User: The site on alpha-ribazole phosphatase from an Armatimonadota bacterium mixes greasy side chains with charged groups and exposed loop backbone. How does a nanobody cover the former without leaving the latter short of polar partners?

Target: MVTRLFLVRHGETEWNAAHRIQGQTDVPLNEQGLRQASAVAAYLAAESLTAVYASNLSRARQTAEAIAAVHGLPVHLAPELREVDFGEWEGLDEAAIAARFPEEYRLWREDSLRHRPPGGETIAALRARAAQVYDRVVAAHAGETVALVGHGGSIRALVLHAIGLPLEAYSRLRMRNAAVSLVEIGDRGPVLARFNHTCFLEE

Starting nanobody: QVQLQESGGGLVQPGGSLRLSCAASGFTFSTAGLRWYRQAPGEEREFVAFIHAKKGKTNYADSVKGRFTISRDNGKNTLYLQMNSLKPEDTAVYFCVAQGEGFDPSWGQGTQVTVSS

Predicted complex (target, then binder):
């Protein structure tokens, strides 16, 4: 018996295109993001999905709604799947962060695991809350195929938790907009069977 | 507040048939995804079957395909599992499981099915 978890990062937003930090600020998909959400839905259409979970932020929810609609499923919202809280850096690009928060930015660049954005959260805290959702979904859907839709940070945290990687691996994982990853849980434990898969997207 | 009550379990010989029912209340039944799970002694819970709310699309575990049929009657708020060609390995407690608007699915108490000579 194999449990399959598709881990999906939301489609593009205007702030992605502008390189502005989003965090928990509620930015919706742009037109490209909507096309990406449709492509993900088509890519997953042949899968036997029985549940779809998503961060409650609009960009994740909209992506999940496209997937769920193809399967005739509702979307179950999980605020714990929200992006890392970037606090006072939300809405800023890198240059603005460096100019307005020079010491905090310097420390964070040196060790983003030990330091957090002002008013934000650590990567450890992100992983802890994402892991709780992961564990609840795995326990509730043994032998099923389900999708979890989140963000660049929260999906990477789920991958770390799923296959037992140390927190230090967080910065070594790439997660593109609309990318699909797959964790399979069988008799031999969890396996990351697909990672950061974007082949189904149009350029 | 969600209530799920299974019935129809019992003792049956190999090759026999049983029909399980699950009476449901406390949520909007017609829009919920509905499942059967089973658990043998000392084993993990095992997925058996899923039925979609609106389109009637079904999914089955490989171990029961062709032998078991999941169905729903939205007028009676009742989920069914028709089990044919029963084998000793089908012996388990069978759980009705409903996932409505909330995050977590709700589980019934279970009904025992025993397939033995």
């Amino acid at each position: 018996m194999v449990t399959r978890l598709f881990l999906v990062r939301h489609g593009e937003t205007e702030w992605n295109a502008a390189h502005r930090i989003q965090g928990q600020t509620d930015v919706p998909l742009n037109e490209q993001g909507l096309r990406q959400a449709s492509a993900v839905a088509a890519y997953l259409a042949a899968e036997s999905l029985t549940a779809v979970y998503a961060s409650n932020l609009s960009r994740a929810r909209q992506t999940a709604e496209a997937i769920a609609a193809v399967h005739g499923l509702p979307v179950h919202l999980a605020p714990e799947l929200r992006e890392v809280d970037f606090g006072e850096w939300e809405g800023l690009d890198e240059a603005a962060i460096a100019a307005r928060f020079p010491e905090e930015y310097r420390l964070w660049r040196e060790d983003s695991l030990r330091h957090r954005p002002p008013g934000g959260e650590t990567i450890a805290a992100l992983r802890a809350r994402a892991a709780q959702v992961y564990d609840r979904v795995v326990a509730a859907h043994a032998g099923e195929t389900v999708a979890l839709v989140g963000h660049g940070g929260s999906i990477r945290a789920l991958v770390l938790h799923a296959i037992g990687l140390p927190l230090e691996a967080y910065s070594r994982l790439r997660m593109r907009n609309a990318a699909v990853s797959l964790v399979e849980i069988g008799d031999r434990g969890p396996v990351l069977a697909r990672f950061n898969h974007t082949c189904f997207l149009e350029e | 507040q969600v209530q799920l009550q299974e019935s129809g379990g019992g003792l049956v010989q190999p090759g026999g048939s049983l029909r399980l029912s699950c009476a449901a209340s406390g949520f909007t039944f017609s829009t919920a995804g509905l499942r059967w799970y089973r658990q043998a002694p000392g084993e993990e819970r095992e997925f058996v079957a899923f039925i979609h709310a609106k389109k009637g699309k079904t999914n089955y575990a490989d171990s029961v395909k062709g032998r078991f049929t999941i169905s729903r009657d939205n007028g009676k708020n009742t989920l069914y599992l028709q089990m044919n060609s029963l084998k000793p390995e089908d012996t388990a407690v069978y759980f009705c499981v409903a996932q409505g608007e909330g995050f977590d699915p709700s589980w019934g108490q279970g009904t025992q099915v025993t397939v033995s000579s």

Reply: In the starting model, binder R35 forms a salt bridge with target E144, and binder Y37 and F47 meet the same loop. Binder F50 lies against target T50 and L73, while binder F103 covers a largely nonpolar patch around target Y53. Numbering is sequential along each chain, with no antibody scheme. Every structure and binding verdict here comes from computation rather than experiment.

User: Binder K54, in CDR2, has no steady target contact. Does K54Q strengthen or weaken the complex?

Reply: It is predicted to do neither. Glutamine only grazes target G72, probably too lightly to matter. The starting design remains the running best.

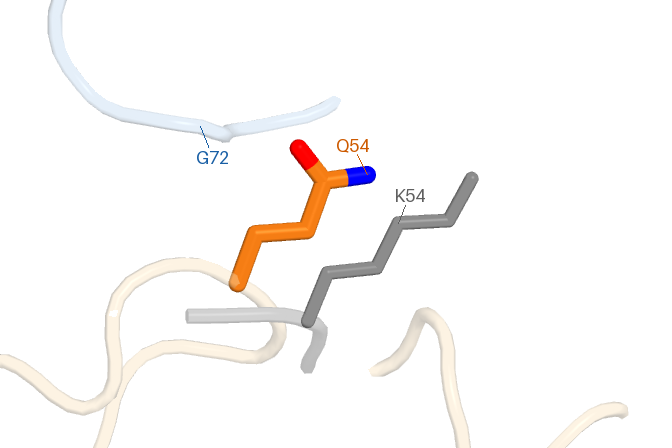
K54Q near target G72, with the old side chain gray, the new one orange and target residues blue. Each close-up shows one of several predicted models, with close polar atoms joined by dashes; the description keeps to bonds found in a majority of the models.

User: Binder Q99, in CDR3, hydrogen-bonds to target Y53 and rests against target H76. After Q99L, does the nanobody bind more or less avidly?

Reply: More avidly, the prediction suggests, and this candidate becomes the running best. Leucine gives up the hydrogen bond but stays against target H76. Meanwhile, the backbone of binder F103 bonds to target Y53, and binder K54 settles against target G72. A nonpolar side chain may suit this spot because the tyrosine can find another partner.

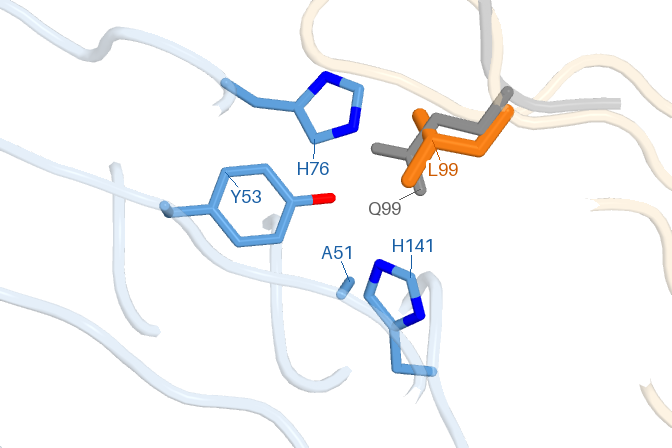
Q99L with target A51, Y53, H76 and H141.

User: Binder F50, in CDR2, lies against target T50 and L73. Could F50T give a tighter hold?

Reply: No, a far looser predicted hold, so the change is dropped. No reliable pose emerges to show new contacts. Threonine is plausibly too small to cover the surface the ring did.

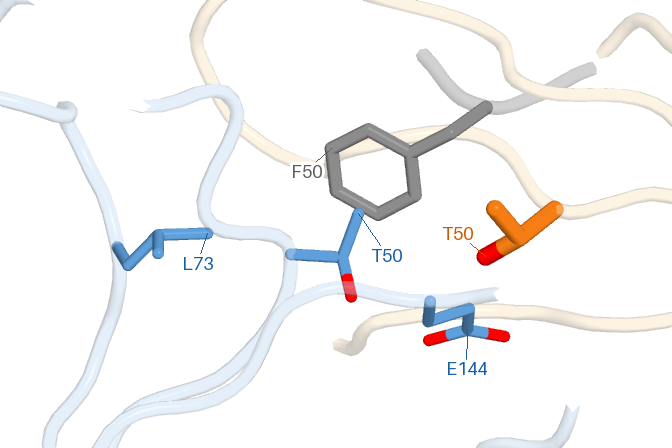
F50T with target T50, L73 and E144.

User: Binder N59 grazes target S48 and T50, and binder G100 grazes target H76. Binder F103 covers target Y53, A78, V133, R136 and V137, while binder P105 meets target A140. Is N59I/G100L/F103M/P105M a downgrade from the running best?

Reply: No, a predicted upgrade, and all four changes carry forward. I59 rests on target S48, the L100 backbone bonds to target H76, M103 covers the same patch as the ring, and M105 reaches target H141 as well as A140. Broader nonpolar contact may outweigh what goes: the backbone bond from binder 103, the packing of binder K54, and a salt bridge from binder D104 to target R136. No single change can take the credit.

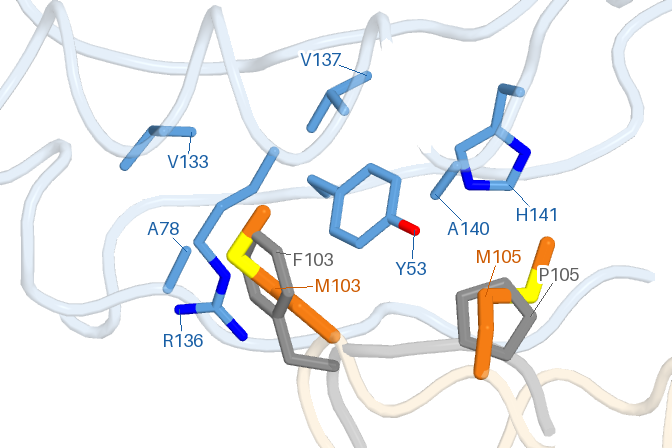
F103M and P105M with target Y53, A78, V133, R136, V137, A140 and H141.

User: Binder F50 sits on target T50 and L73. The backbones of binder L100 and G102 bond to target H76, which binder E101 brushes. Would F50D/L100A/E101H/G102K bind better or worse than the running best?

Reply: Far worse in the prediction, with no trustworthy pose, so it is set aside. Placing a charge beside target L73 is a plausible cause, as is losing glycine's flexibility in CDR3, but the effects cannot be separated.

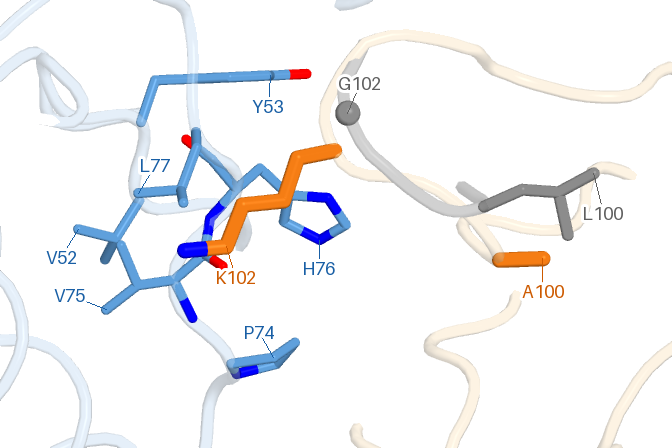
G102K and L100A laid onto the earlier design's pose, near target Y53, P74, V75 and H76.

User: Binder K54 skims target G72, binder I59 meets target S48, binder L100 bonds to target H76, and binder M103 covers the target's Y53 patch. Does K54N/I59N/L100F/M103A strengthen or weaken the complex?

Reply: It greatly weakens the modelled complex and is dropped. N59 gains a hydrogen bond to target S48, but N54 and A103 have no lasting contact. F100 only brushes target H76, and binder G102 loses its bond there too. Uncovering the nonpolar patch and loosening the neighboring backbone probably both contribute.

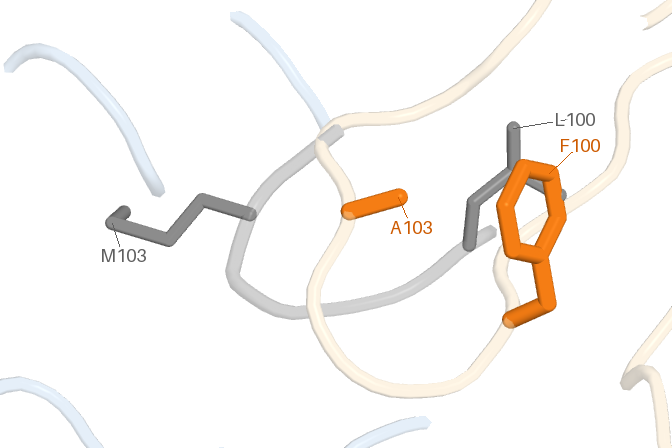
M103A and L100F, with the old binder laid onto the new pose and no target residue close enough to draw.

User: Binder K55, in CDR2, hydrogen-bonds to the backbone of target V70. After K55R, is binding more or less avid?

Reply: Apparently neither; predicted binding looks unchanged, and lysine stays. Arginine leans on target G72 instead, perhaps trading one modest contact for another.

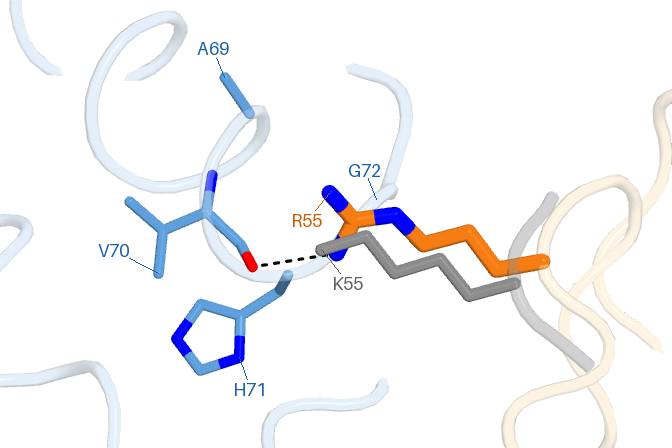
K55R with target A69, V70, H71 and G72.

User: Binder D104, in CDR3, now has no steady partner on the target. Could D104Q tighten the hold?

Reply: No, the computed hold stays similar, so aspartate remains. Glutamine finds no partner either, suggesting that the charge here contributes little in this design.

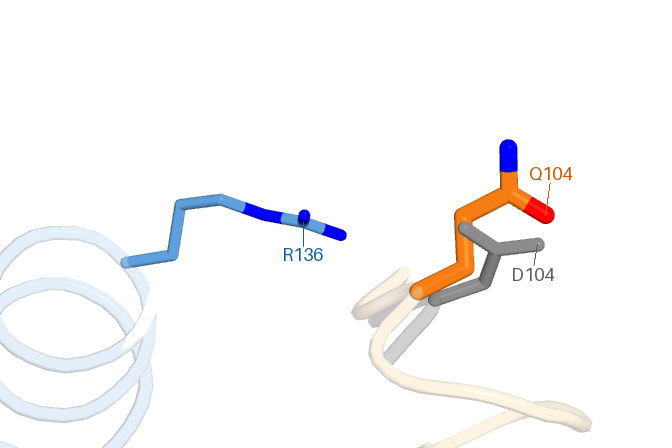
D104Q near target R136.

User: Binder I59 touches target S48, binder L99 target H76, binder M103 the target's Y53 patch, and binder M105 target A140 and H141. Should I59N/L99Q/M103A/M105L be considered a downgrade?

Reply: Yes, a large predicted downgrade, and none of it is kept. N59 meets target S48 and T50, and Q99 regains its bond to target Y53. However, A103 reaches only target Y53, and L105 only target A140. Lost nonpolar coverage is the likely cost. Both candidates containing M103A fare badly, though neither isolates it.

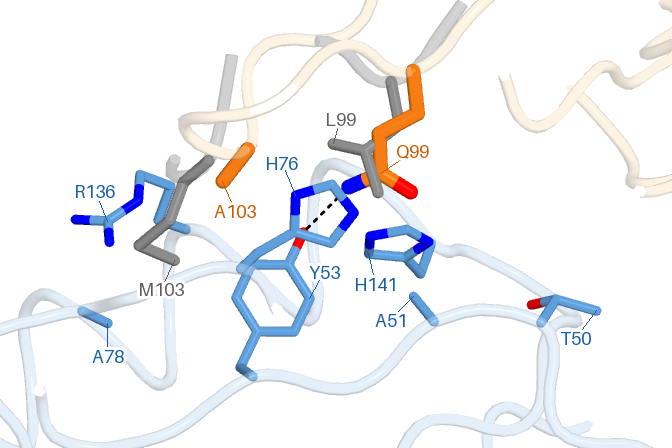
L99Q and M103A with target Y53, H76, A78, R136 and H141.

User: Binder R35, in CDR1, pairs with target E144 and bonds to the backbone of target T50. Binder F50 covers target T50 and L73, and binder L100 and G102 bond to target H76. Would R35Y/F50L/L100W/G102R bind better or worse?

Reply: Much worse than the running best, by prediction, so it is discarded. There is no dependable pose to inspect. Tyrosine cannot replace the salt bridge, and bulkier CDR3 residues may crowd the interface, but these are inferences.

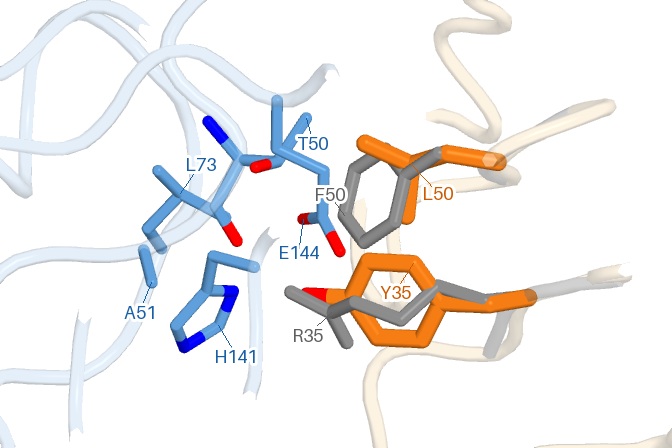
R35Y and F50L laid onto the earlier design's pose, with target T50, L73 and E144.

User: Binder K54 only skims target G72. Does K54M strengthen or weaken the complex?

Reply: Neither, according to the model, and lysine is retained. Methionine makes no stable contact. As with glutamine, the position seems too peripheral for the swap to matter.

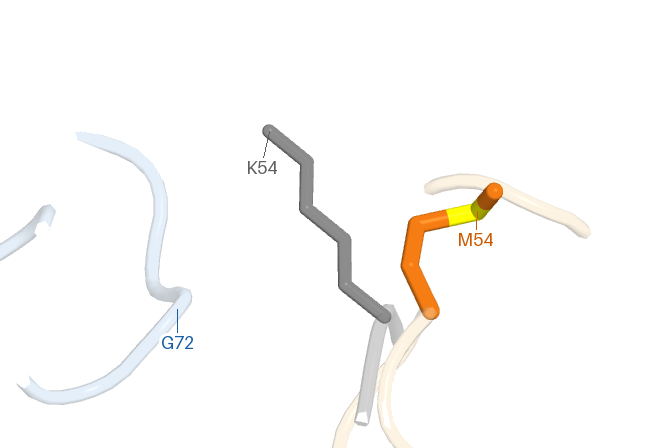
K54M near target G72.

User: F50N replaces the binder ring lying on target T50 and L73. Does the nanobody then bind more or less avidly?

Reply: Less avidly, it seems from the prediction, so phenylalanine stays. Asparagine keeps target T50 but loses L73. Binder H52 and K54 gain hydrogen bonds to the backbones of target L49 and G72, respectively. These may soften the loss compared with threonine, without replacing the ring's nonpolar contact.

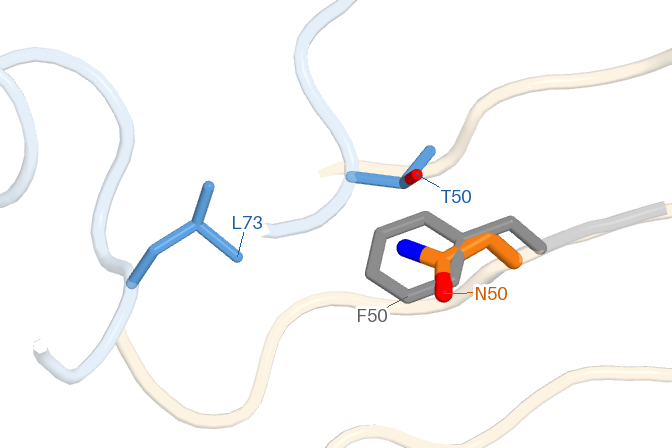
F50N with target T50 and L73.

User: Binder L99 rests against target H76. Could L99T give a tighter hold?

Reply: No, the expected hold is far looser, and leucine stays. Threonine hardly reaches target H76. Both glutamine and leucine pack there, so reach probably matters along with nonpolar character.

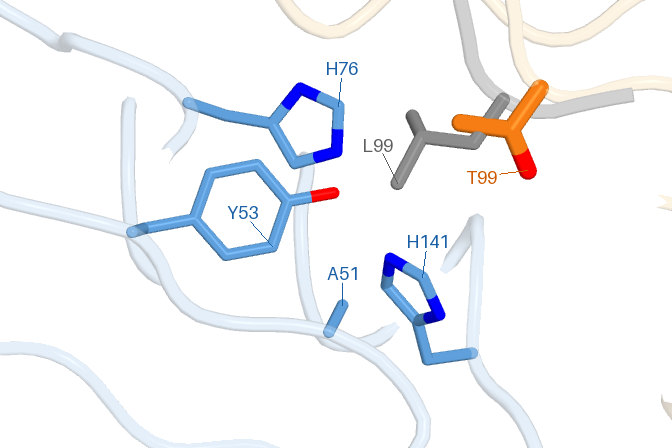
L99T with target A51, Y53, H76 and H141.

User: Binder F50 covers target T50 and L73, binder K54 skims target G72, binder G102 bonds to target H76, and binder D104 has no steady contact. Is F50I/K54Y/G102N/D104T a downgrade?

Reply: Yes, a steep predicted downgrade, so the running best stands. Y54 makes a backbone bond to target G72 and lies along target G72, L73 and P74. But I50 misses target L73, N102 loses target H76, and binder M103 slips off target V133 and R136. Gains at the edge apparently cannot repay losses at the main contacts.

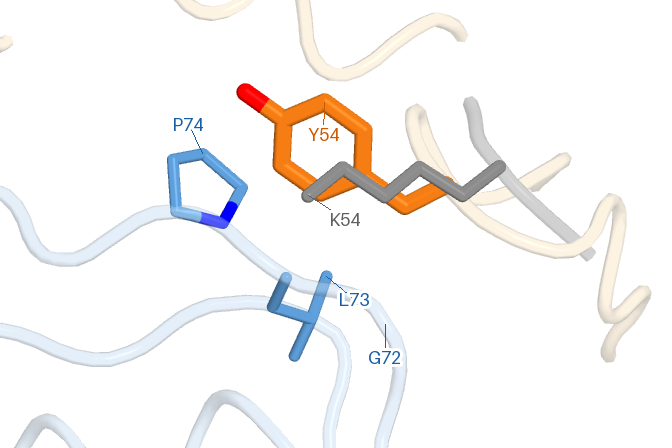
K54Y with target G72, L73 and P74.

User: Binder F50 meets target T50 and L73, binder I59 meets target S48, and binder L99 and L100 both engage target H76. Would F50Y/I59P/L99A/L100M bind better or worse?

Reply: It is predicted to bind far worse and is dropped. Y50 keeps the ring's contacts, P59 touches target S48 and T50, and binder K57 gains bonds to the target backbone at A45 and E47. Yet A99 loses steady contact and M100 only grazes target H76. That loss is the likeliest cause, in line with L99T, so tyrosine cannot be judged separately.

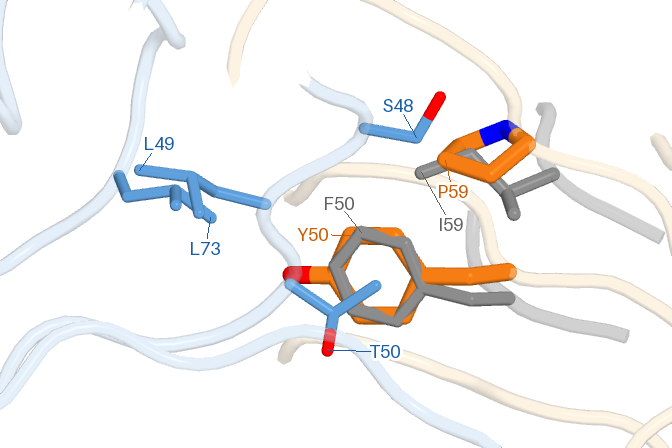
F50Y and I59P with target S48, L49, T50 and L73.

User: Binder D104 still lacks a steady target contact. Does D104S strengthen or weaken the complex?

Reply: It does neither in the model and is not adopted. Serine also goes without a partner, which fits a position that tolerates different polar side chains.

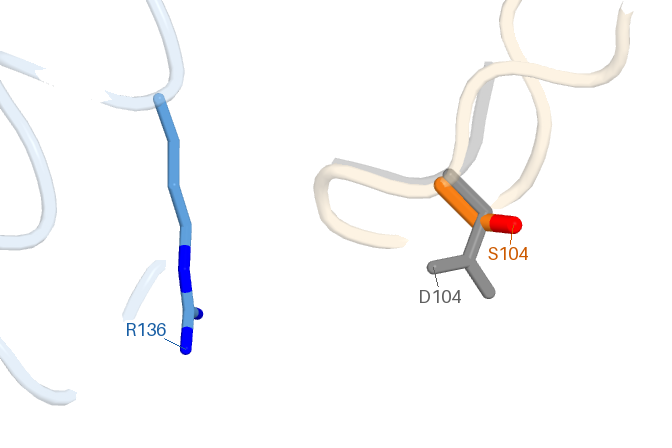
D104S near target R136.

User: Binder H52, in CDR2, bonds to the backbone of target H71 and lies against target H71 and L73. After H52E, is binding more or less avid?

Reply: More avid, the prediction indicates, and this candidate becomes the running best. Glutamate rests against target G72 in place of the old contacts. The contacts alone do not explain the gain.

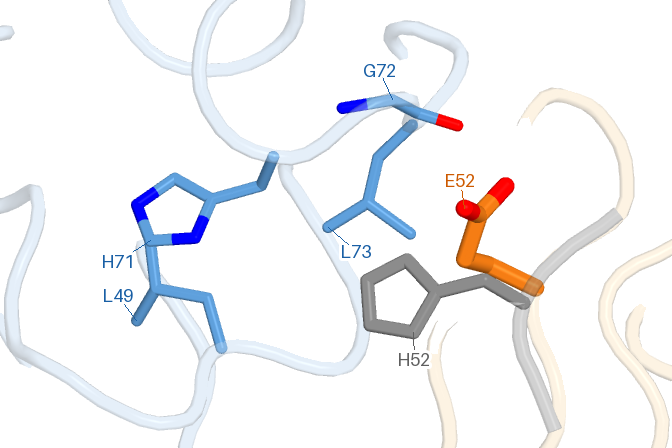
H52E with target L49, H71, G72 and L73.

User: Which design is best overall?

Reply: The one carrying H52E/N59I/Q99L/G100L/F103M/P105M. It is predicted to bind far better than the start, with a confidently modelled interface.

Final nanobody: QVQLQESGGGLVQPGGSLRLSCAASGFTFSTAGLRWYRQAPGEEREFVAFIEAKKGKTIYADSVKGRFTISRDNGKNTLYLQMNSLKPEDTAVYFCVALLEGMDMSWGQGTQVTVSS

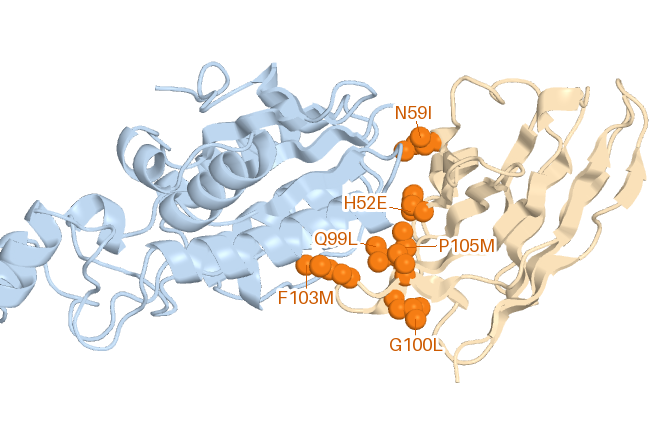
The whole final complex, with the target pale blue, the binder pale orange and side chains that differ from the start as orange spheres.

User: What does this target want from a binder?

Reply: The predictions favor sizable nonpolar side chains in CDR3: leucine at binder 99 against target H76, methionine at binder 103 across target Y53, A78, V133, R136 and V137, and methionine at binder 105 on target A140 and H141. In CDR2, they favor phenylalanine at binder 50 over target T50 and L73, glutamate at binder 52 beside target G72, and isoleucine at binder 59 on target S48. Single changes support the choices at 50, 52 and 99, while the rest are supported only in groups.

Polar contacts frame that packing. Binder R35 and Y37 pair with target E144, with binder F47 alongside, and the backbones of binder L100 and G102 bond to target H76, although none is tested alone. Binder 54, 55 and 104 tolerate the single changes tried, without predicted gain. The predictions argue against small polar residues at binder 50, short side chains at 99 or 103, and combinations that pull CDR3 away from target H76, even when they add hydrogen bonds elsewhere.